# Reading a helix against a PadR regulator, one substitution at a time

The target is a PadR family transcriptional regulator from an Acidobacteriota bacterium, a member of a family of DNA-binding proteins. The binder, an 88-residue minibinder, covers a surface with several characters: a greasy, aromatic patch, a flexible loop rich in arginine, and a small polar turn. Every structure here is modelled, and whether a change helps, hurts or does nothing for binding is likewise a computed judgment, not a measurement.

Target sequence: MGIRIRLSHPTLAILDALLAHPAQWHHGYAISLQTSIPSGTLYPILMRLDKRGWLETRWENSVPQGRPRRHLYRLTGAGREWAREELRAAQQREFWKPAASQA

Starting binder sequence: GYKAILKFFESDDFKDSMKKVAKSGKKNFGKALEKAAKKWAKKIKDDDDLDDDEKKIAEPQLYDVLYRLYEAKENGDDDFEKAFEALQ

Folding the sequences together gives this model.
């Protein structure tokens, strides 16, 4: 059994937010608002998840005149399975409490 | 790691540019945003201090700042400082 790097709290929060609506495309701004993670912390995490094959990304292609386009993110199928296991493992270690259990 | 990105967005040149956009009248605001997007996306692409990964991180951050300015203007809020809070 090798050394495993545990995910940070901001990373777990991002995964939890994306898993709440796994089929939807999420704007970085909306993820930032939902998780309270600032853009400077958020986008490096999203980039790393994308490089690992856990995210798919695209730009908005049809936006109202005058509105800036946004970068969109969604977990891949493999990313959803991986994220669920990471959140489950972190919860089992009492490192993470799912947002859904707070109601 | 990402100190170069932070330096880019905390520069006086970038901040002054965003202040000018934020102070644009509603009539010209959309055009000011479009101009800023084009200018600063090119500056990111051409930046010698950012590597390719940093450029891929910085470009969405730029558009996040611009979107926050857009949303503030749409809501009647002239407080452009909120657009910079996410960069921390």
């Amino acid at each position: 059994m090798g050394i495993r790097i545990r995910l940070s709290h901001p990373t777990l929060a991002i995964l939890d937010a994306l898993l709440a609506h796994p089929a939807q495309w999420h704007h970085g701004y909306a993820i930032s608002l939902q998780t309270s993670i600032p853009s400077g912390t958020l986008y490096p995490i999203l980039m790393r998840l994308d490089k690992r094959g856990w995210l798919e990304t695209r730009w908005e292609n049809s936006v109202p005149q005058g509105r800036p386009r946004r970068h969109l993110y969604r977990l891949t199928g493999a990313g959803r399975e991986w994220a669920r296991e990471e959140l489950r493992a972190a919860q089992q270690r009492e490192f993470w409490k799912p947002a859904a259990s707070q109601a | 790691g990402y100190k170069a990105i932070l330096k880019f967005f905390e520069s006086d040149d970038f901040k002054d540019s965003m202040k000018k956009v934020a102070k644009s009248g509603k009539k010209n605001f959309g055009k000011a945003l479009e101009k800023a997007a084009k200018k600063w996306a090119k500056k990111i692409k051409d930046d010698d201090d950012l590597d390719d990964d940093e450029k891929k991180i910085a470009e969405p951050q730029l558009y996040d700042v611009l979107y926050r300015l857009y949303e503030a203007k749409e809501n009647g809020d002239d407080d452009f400082e909120k657009a910079f809070e996410a960069l921390q």

On the target, Y43, P44, M47, W59 and H71 form the greasy patch, with K51 at its edge. The loop runs from Q65 to R70, and S39 and G40 make the polar turn. Y29 and S32 lie on a nearby helix. Most of the binder's contacts come from its helix 4, residues 53 to 71. In each trial, the parent is the best design so far.

## 1. P60L/Y70D/L87M

Q: In the starting design, P60 rests against the target's Y43 and H71, Y70 covers G66, R67 and P68, and L87 grazes S39 and G40. What happens with P60L/Y70D/L87M?

A: The triple variant ranks far worse in silico, and the parent stays. The model no longer places the binder confidently, so there are no new contacts to interpret. Y70D does trade a broad aromatic ring for a small charged group, a likely cost against P68, but the three substitutions can't be separated.

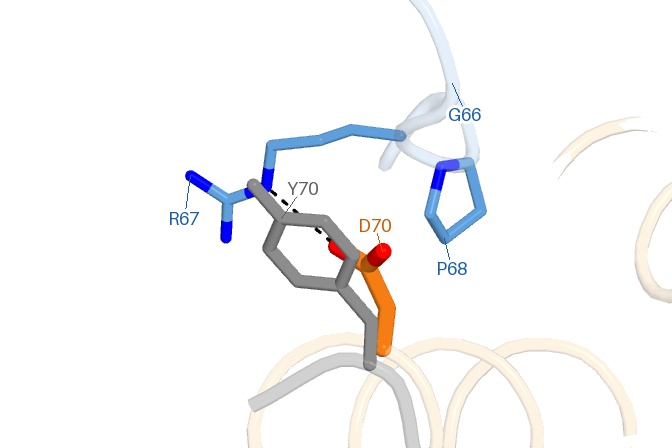
Y70D on the binder, near target residues G66, R67 and P68, with the old side chain gray, the new one orange and the target blue. In every panel, a dashed line is a polar contact in that particular model; only those that persist from model to model count as bonds in the text.

## 2. Y70T/E71Y/A86D

Q: Y70 covers the target's loop at G66, R67 and P68. E71 hydrogen-bonds to Y29, and the backbone of A86 bonds to the backbone of S39. How does Y70T/E71Y/A86D fare?

A: Predicted binding is far weaker, and nothing is carried forward. Again there is no trustworthy placement to read. Threonine is much smaller than tyrosine and probably covers less of the loop, though the other two substitutions may matter as much.

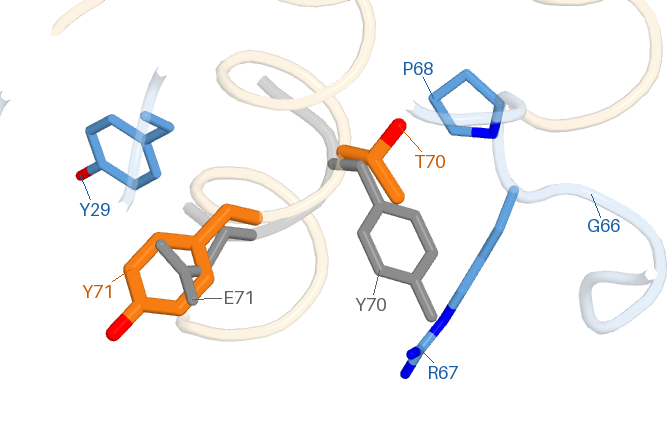
Y70T and E71Y on the binder, near target residues Y29, G66, R67 and P68.

## 3. Y63M

Q: Y63 sits against the target's W59 and R69. Can methionine, flexible and nonpolar, take its place?

A: Y63M underperforms the parent in silico and is dropped. M63 still touches W59 and R69 and adds P68, while the binder's R68 gains a hydrogen bond to Y29. On paper the contacts look no poorer, so they don't explain the predicted loss.

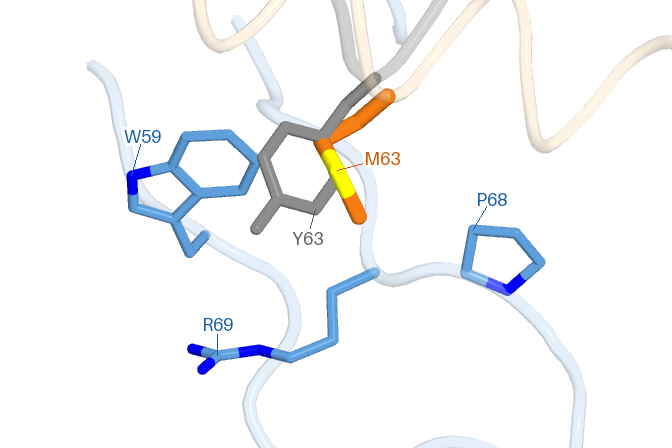
Y63M on the binder, near target residues W59, P68 and R69.

## 4. K56E/Y63F/R68D

Q: K56 lies along the target's M47, Y63 meets W59 and R69, and R68 rests on Y29. What does K56E/Y63F/R68D do?

A: It is predicted to impair binding severely, so the parent is unchanged. The model offers no dependable placement. Two of the substitutions turn a positive charge negative, which may upset the binder's charge balance, but no single one can be blamed.

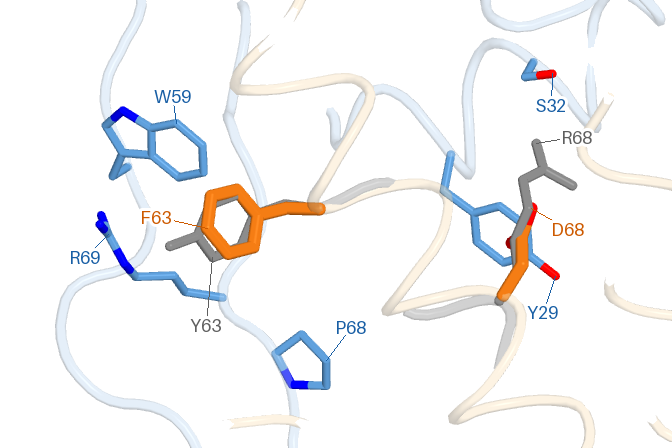
Y63F and R68D, with the variant laid onto the earlier design's pose, near target residues Y29, S32, W59, P68 and R69.

## 5. Y2N/P60L/Y63M

Q: Y2 touches the target's P44 from a loop, P60 meets Y43 and H71, and Y63 meets W59 and R69. Two of these substitutions have appeared before in other company. What does Y2N/P60L/Y63M give?

A: Predicted binding is stronger, and all three substitutions enter the new parent. N2 has no lasting contact with the target. L60 keeps Y43 and H71 and adds W59, while M63 touches W59 and P68. Some neighboring contacts disappear, including I57 and Q61 on Y43. Leucine's nonpolar side chain plausibly suits the aromatic patch, but the trial doesn't isolate it.

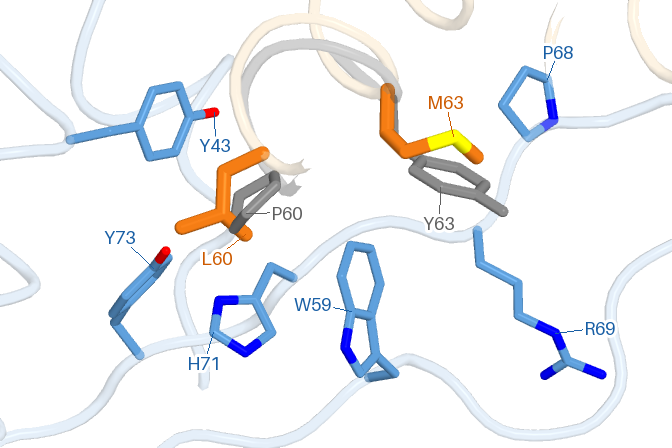
P60L and Y63M on the binder, near target residues Y43, W59, P68, R69, H71 and Y73.

## 6. L66P

Q: L66, in the middle of helix 4, rests against the target's P68. Does proline work there?

A: L66P ranks far worse, and the parent stands. P66 still reaches P68, but the whole binder shifts: L60 loses W59 and H71 and moves toward L46 and M47. Proline is a poor fit inside a helix, so the likely damage is to the helix and its placement rather than to this one contact.

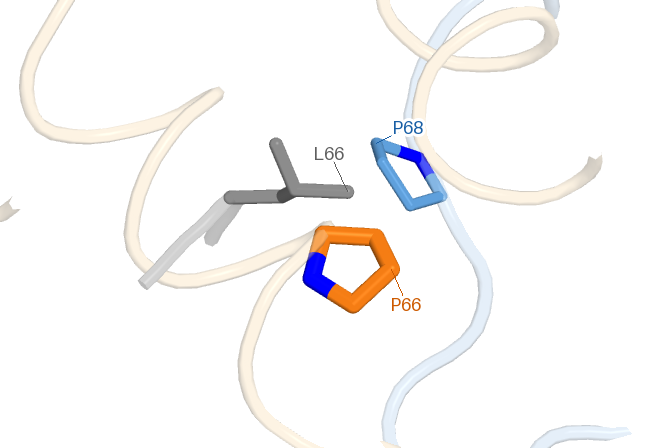
L66P on the binder, near target residue P68.

## 7. Q61A/L66V/L87I

Q: Q61 touches the target's S39, L66 touches P68, and L87 grazes S39 and G40. What follows from Q61A/L66V/L87I?

A: A large predicted loss, with no change of parent. A61 only skims S39 and Y43. V66 keeps P68, but L33 and M63 both let go of it. I87 gains a backbone-to-backbone hydrogen bond with G40. Smaller side chains at 61 and 66 may leave the interface less well filled, though their shares are unknown.

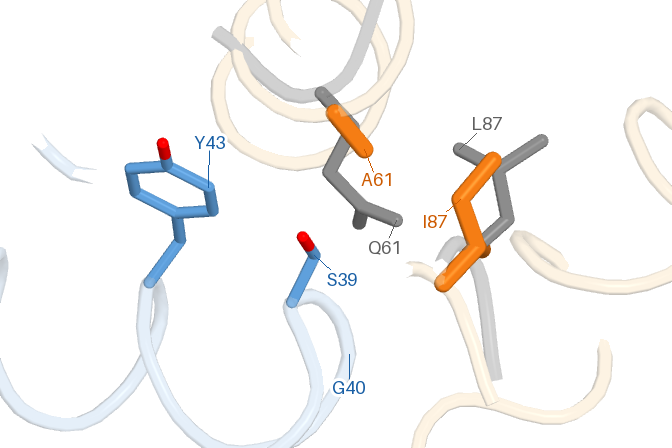
Q61A and L87I on the binder, near target residues S39, G40 and Y43.

## 8. L33V/I57W/L60F

Q: L33 touches the target's P68, I57 meets P44 and M47, and L60 sits among Y43, W59 and H71. Does the bulkier set L33V/I57W/L60F change the ranking?

A: It ranks about level with the parent, which is kept. W57 reaches many residues, among them Y43, M47 and Y73, and hydrogen-bonds to D50. V33 and F60 keep the old contacts. Meanwhile D53 loses its salt bridge with K51, and both D53 and K56 leave M47. Gains and losses may roughly cancel.

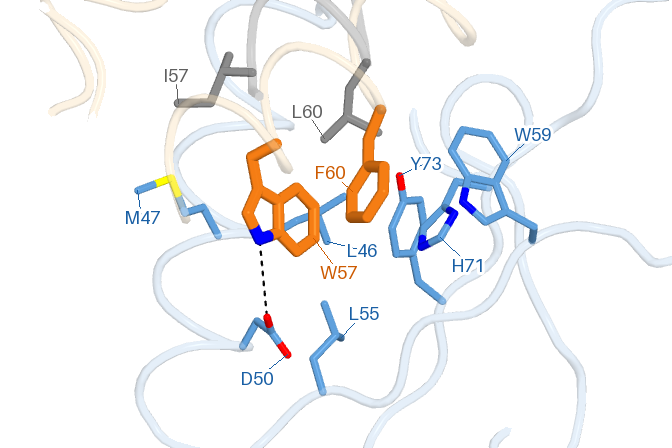
I57W and L60F on the binder, near target residues L46, M47, D50, L55, W59, H71 and Y73.

## 9. D53S/M63I/R68W

Q: D53 pairs with the target's K51 in a salt bridge and touches M47. M63 meets W59 and P68, while R68 rests on Y29 and hydrogen-bonds to S32. How does D53S/M63I/R68W compare?

A: Far worse in silico, so all three are discarded. S53 merely brushes M47, and the salt bridge is gone. I63 keeps W59 but swaps P68 for R70. W68 holds on to Y29 and loses S32. Serine carries no charge to pair with K51, one likely cost among several.

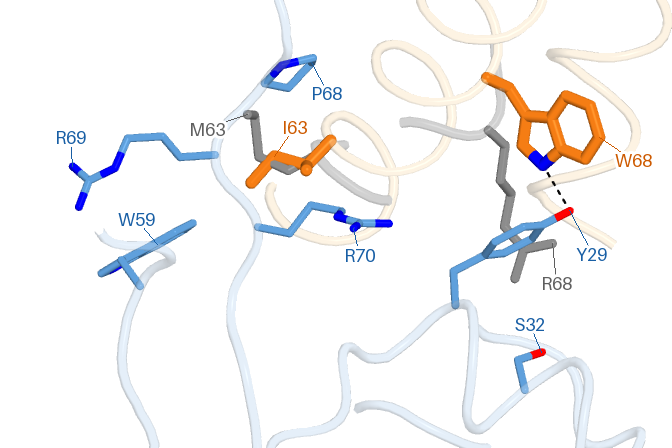
M63I and R68W on the binder, near target residues Y29, S32, W59, P68, R69 and R70.

## 10. Y67Q/A86E/L87M

Q: Y67 lies across the target's Y29, R67, P68 and R70, with a hydrogen bond to R70. The backbone of A86 bonds to S39, and L87 grazes S39 and G40. What does Y67Q/A86E/L87M do?

A: The variant is predicted to impair binding, and the parent remains. Q67 keeps only Y29 and R70, without the hydrogen bond. E86 has no lasting contact, and M87 just brushes P38 and S39. Losing the aromatic ring at 67 probably hurts, but the loss at 86 may also contribute.

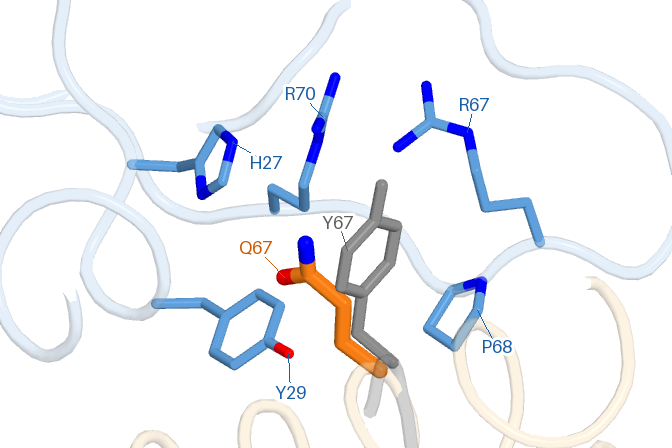
Y67Q on the binder, near target residues H27, Y29, R67, P68 and R70.

## 11. I57D

Q: I57 rests on the target's P44 and M47, both nonpolar. What if it becomes a charged aspartate?

A: Predicted binding is essentially unchanged, and the parent stays. D57 still touches P44 and M47, and neighboring K56 gains a salt bridge with D50. That new charge pair may offset the lost greasy surface.

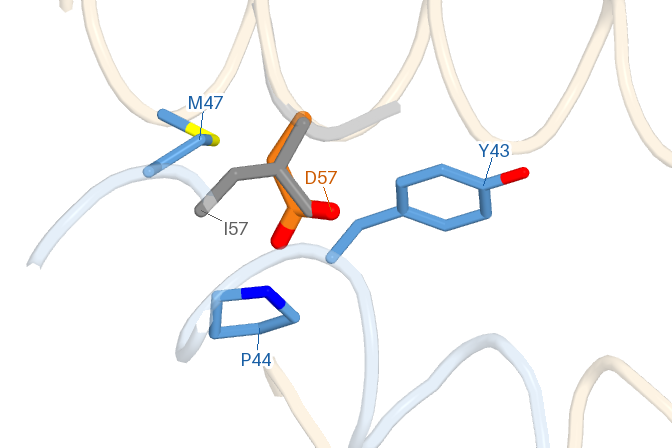
I57D on the binder, near target residues Y43, P44 and M47.

## 12. D53A/L60Y/Y67D

Q: D53 holds the target's K51, L60 fills the space by Y43, W59 and H71, and Y67 spans Y29, R67, P68 and R70. How does D53A/L60Y/Y67D rank?

A: Far worse, leaving the parent in place. A53 hardly meets K51. Y60 hydrogen-bonds to H71 but loses Y43 and W59. D67 forms salt bridges with R67 and R70 yet gives up Y29 and P68. Those new charge pairs apparently don't make up for the contact lost across the trio.

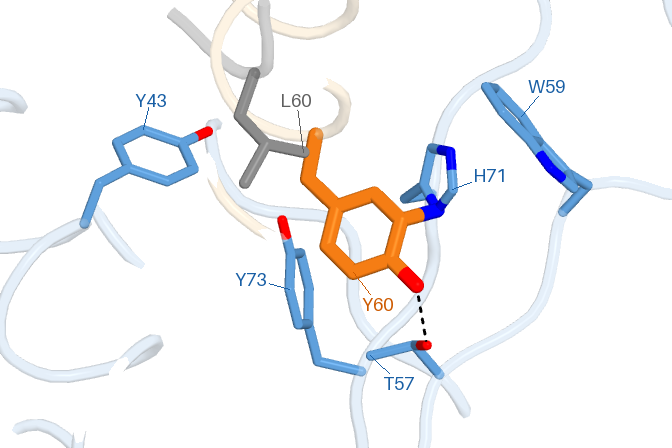
L60Y on the binder, near target residues Y43, T57, W59, H71 and Y73.

## 13. Q61M

Q: Q61 touches the target's S39. Does a nonpolar side chain of similar length suit this spot?

A: Q61M outperforms the parent in silico and becomes part of it. M61 touches both S39 and G40, and L87 gains a backbone-to-backbone hydrogen bond with G40. As the only substitution, it earns the credit. Methionine likely gains by burying nonpolar surface without a polar group to satisfy.

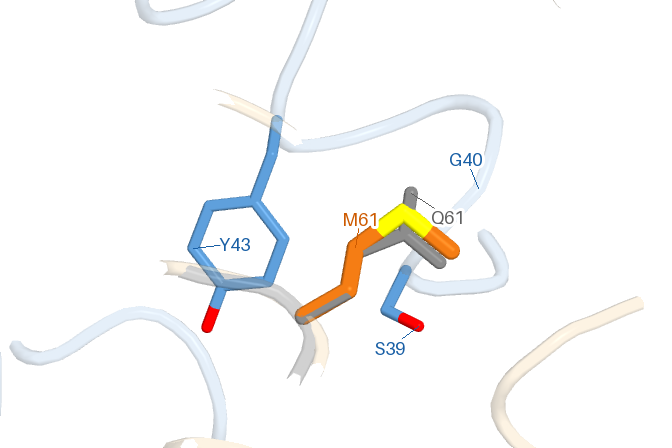
Q61M on the binder, near target residues S39, G40 and Y43.

## 14. K15R/E59K/V65F

Q: In the current parent, K15, E59 and V65 have no lasting contact with the target. Can K15R/E59K/V65F matter at all?

A: The trio is predicted to improve binding, and all three substitutions are carried forward. None of the new side chains touches the target either. Elsewhere, E34 gains contact with G66 and a hydrogen bond to its backbone, while L87 loses its bond with G40. The contacts don't clearly explain the gain, and the three can't be told apart.

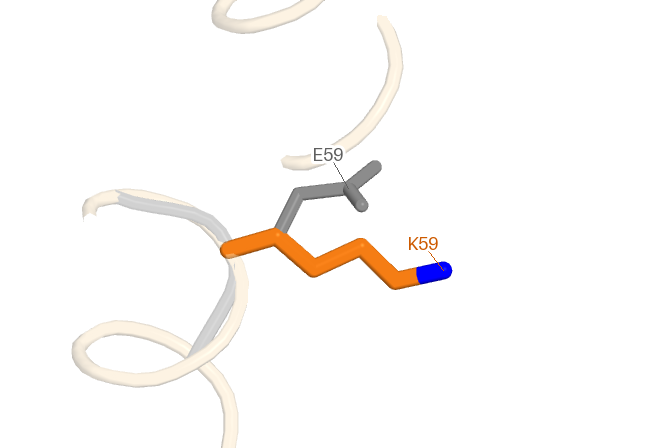
E59K on the binder, with no target residue close enough to be drawn.

## 15. E71Q

Q: E71 rests against the target's Y29. Does its negative charge matter?

A: Apparently not: E71Q ranks about the same, and the parent is retained. Q71 keeps the contact with Y29. Glutamine is nearly the same size but uncharged, so the shape of the side chain may be enough here.

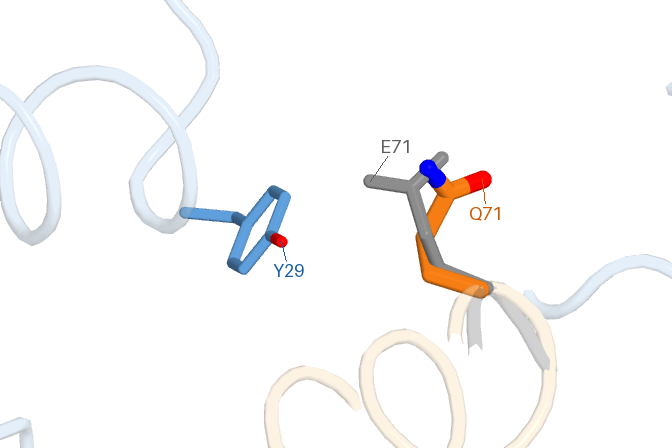
E71Q on the binder, near target residue Y29.

## 16. L87I

Q: L87, near the end of the binder, grazes the target's S39. What does isoleucine do on its own?

A: There is no real difference in predicted binding, and L87 stays. I87 regains a backbone-to-backbone hydrogen bond with G40, but this brings no visible benefit. The two side chains are equally greasy and similar in size.

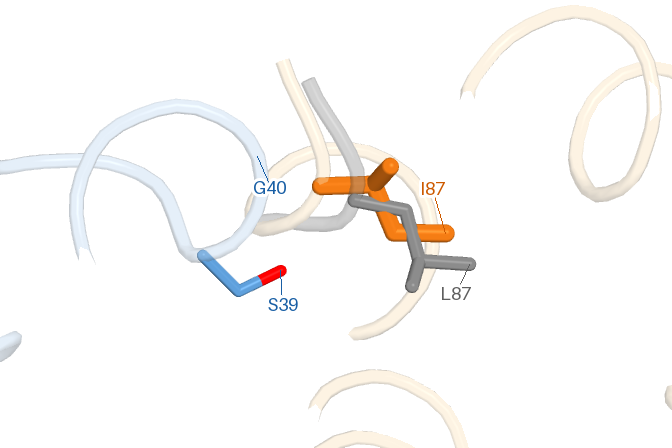
L87I on the binder, near target residues S39 and G40.

## 17. E34Y

Q: E34 touches the target's G66 and hydrogen-bonds to its backbone. What if tyrosine replaces it?

A: The variant ranks level with the parent, which is kept. Y34 has no lasting contact with the target, so the bond to G66 appears to add little to the prediction.

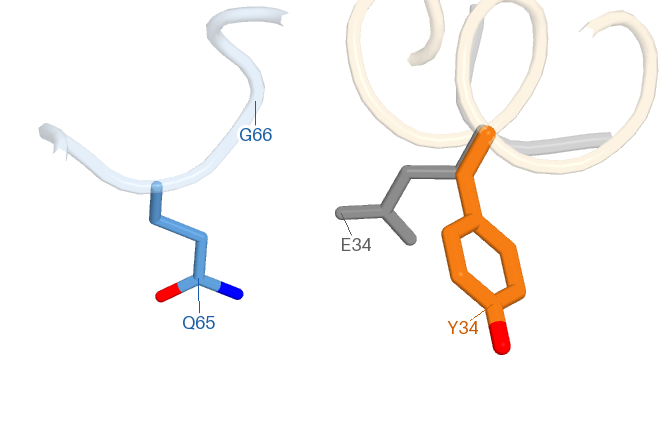
E34Y on the binder, near target residues Q65 and G66.

## The final design

The best design is the parent from trial 14. It carries Y2N, K15R, E59K, P60L, Q61M, Y63M and V65F, and it ranks far better than the start in silico.

Final binder sequence: GNKAILKFFESDDFRDSMKKVAKSGKKNFGKALEKAAKKWAKKIKDDDDLDDDEKKIAKLMLMDFLYRLYEAKENGDDDFEKAFEALQ

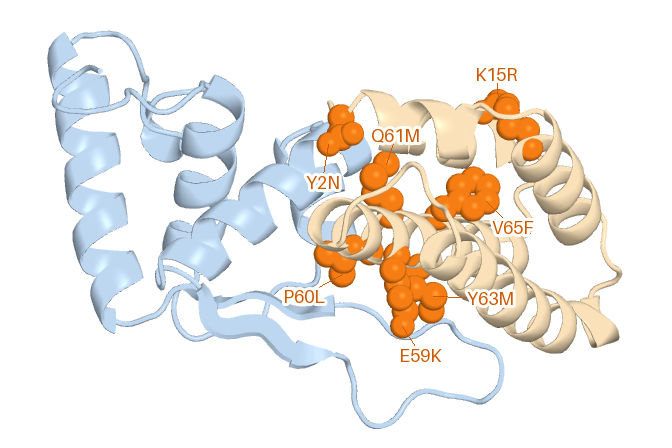
The whole final complex, with the target pale blue, the binder pale orange and the side chains that differ from the start as orange spheres.

## What this target wants from a binder

The predictions favor a helix whose nonpolar face meets Y43, W59, H71 and P68. Position 61 gives the clearest lesson, since methionine improves the ranking by itself. At 60, leucine belongs to a winning trio and phenylalanine to a neutral one, while tyrosine appears only in a losing one. Position 63 depends on context: methionine loses alone but wins alongside Y2N and P60L. Leucine is the safe choice at 66, where proline alone is very costly.

Around the arginine-rich loop, the predictions favor keeping tyrosine at 67 and 70. An aspartate at D53 to pair with K51, an arginine at 68 near Y29 and S32, and a small alanine at 86 beside S39 also look worth keeping. Every replacement tried at these positions ranks worse, but always in combination, so the evidence is suggestive.

Positions 34, 57, 71 and 87 look forgiving, as single substitutions there change little. The main things to avoid are proline in the middle of helix 4 and, more tentatively, trading the loop-facing tyrosines for small or charged residues. An extra contact is no guarantee of a better prediction, and some gains, as in trial 14, come from residues that never touch the target.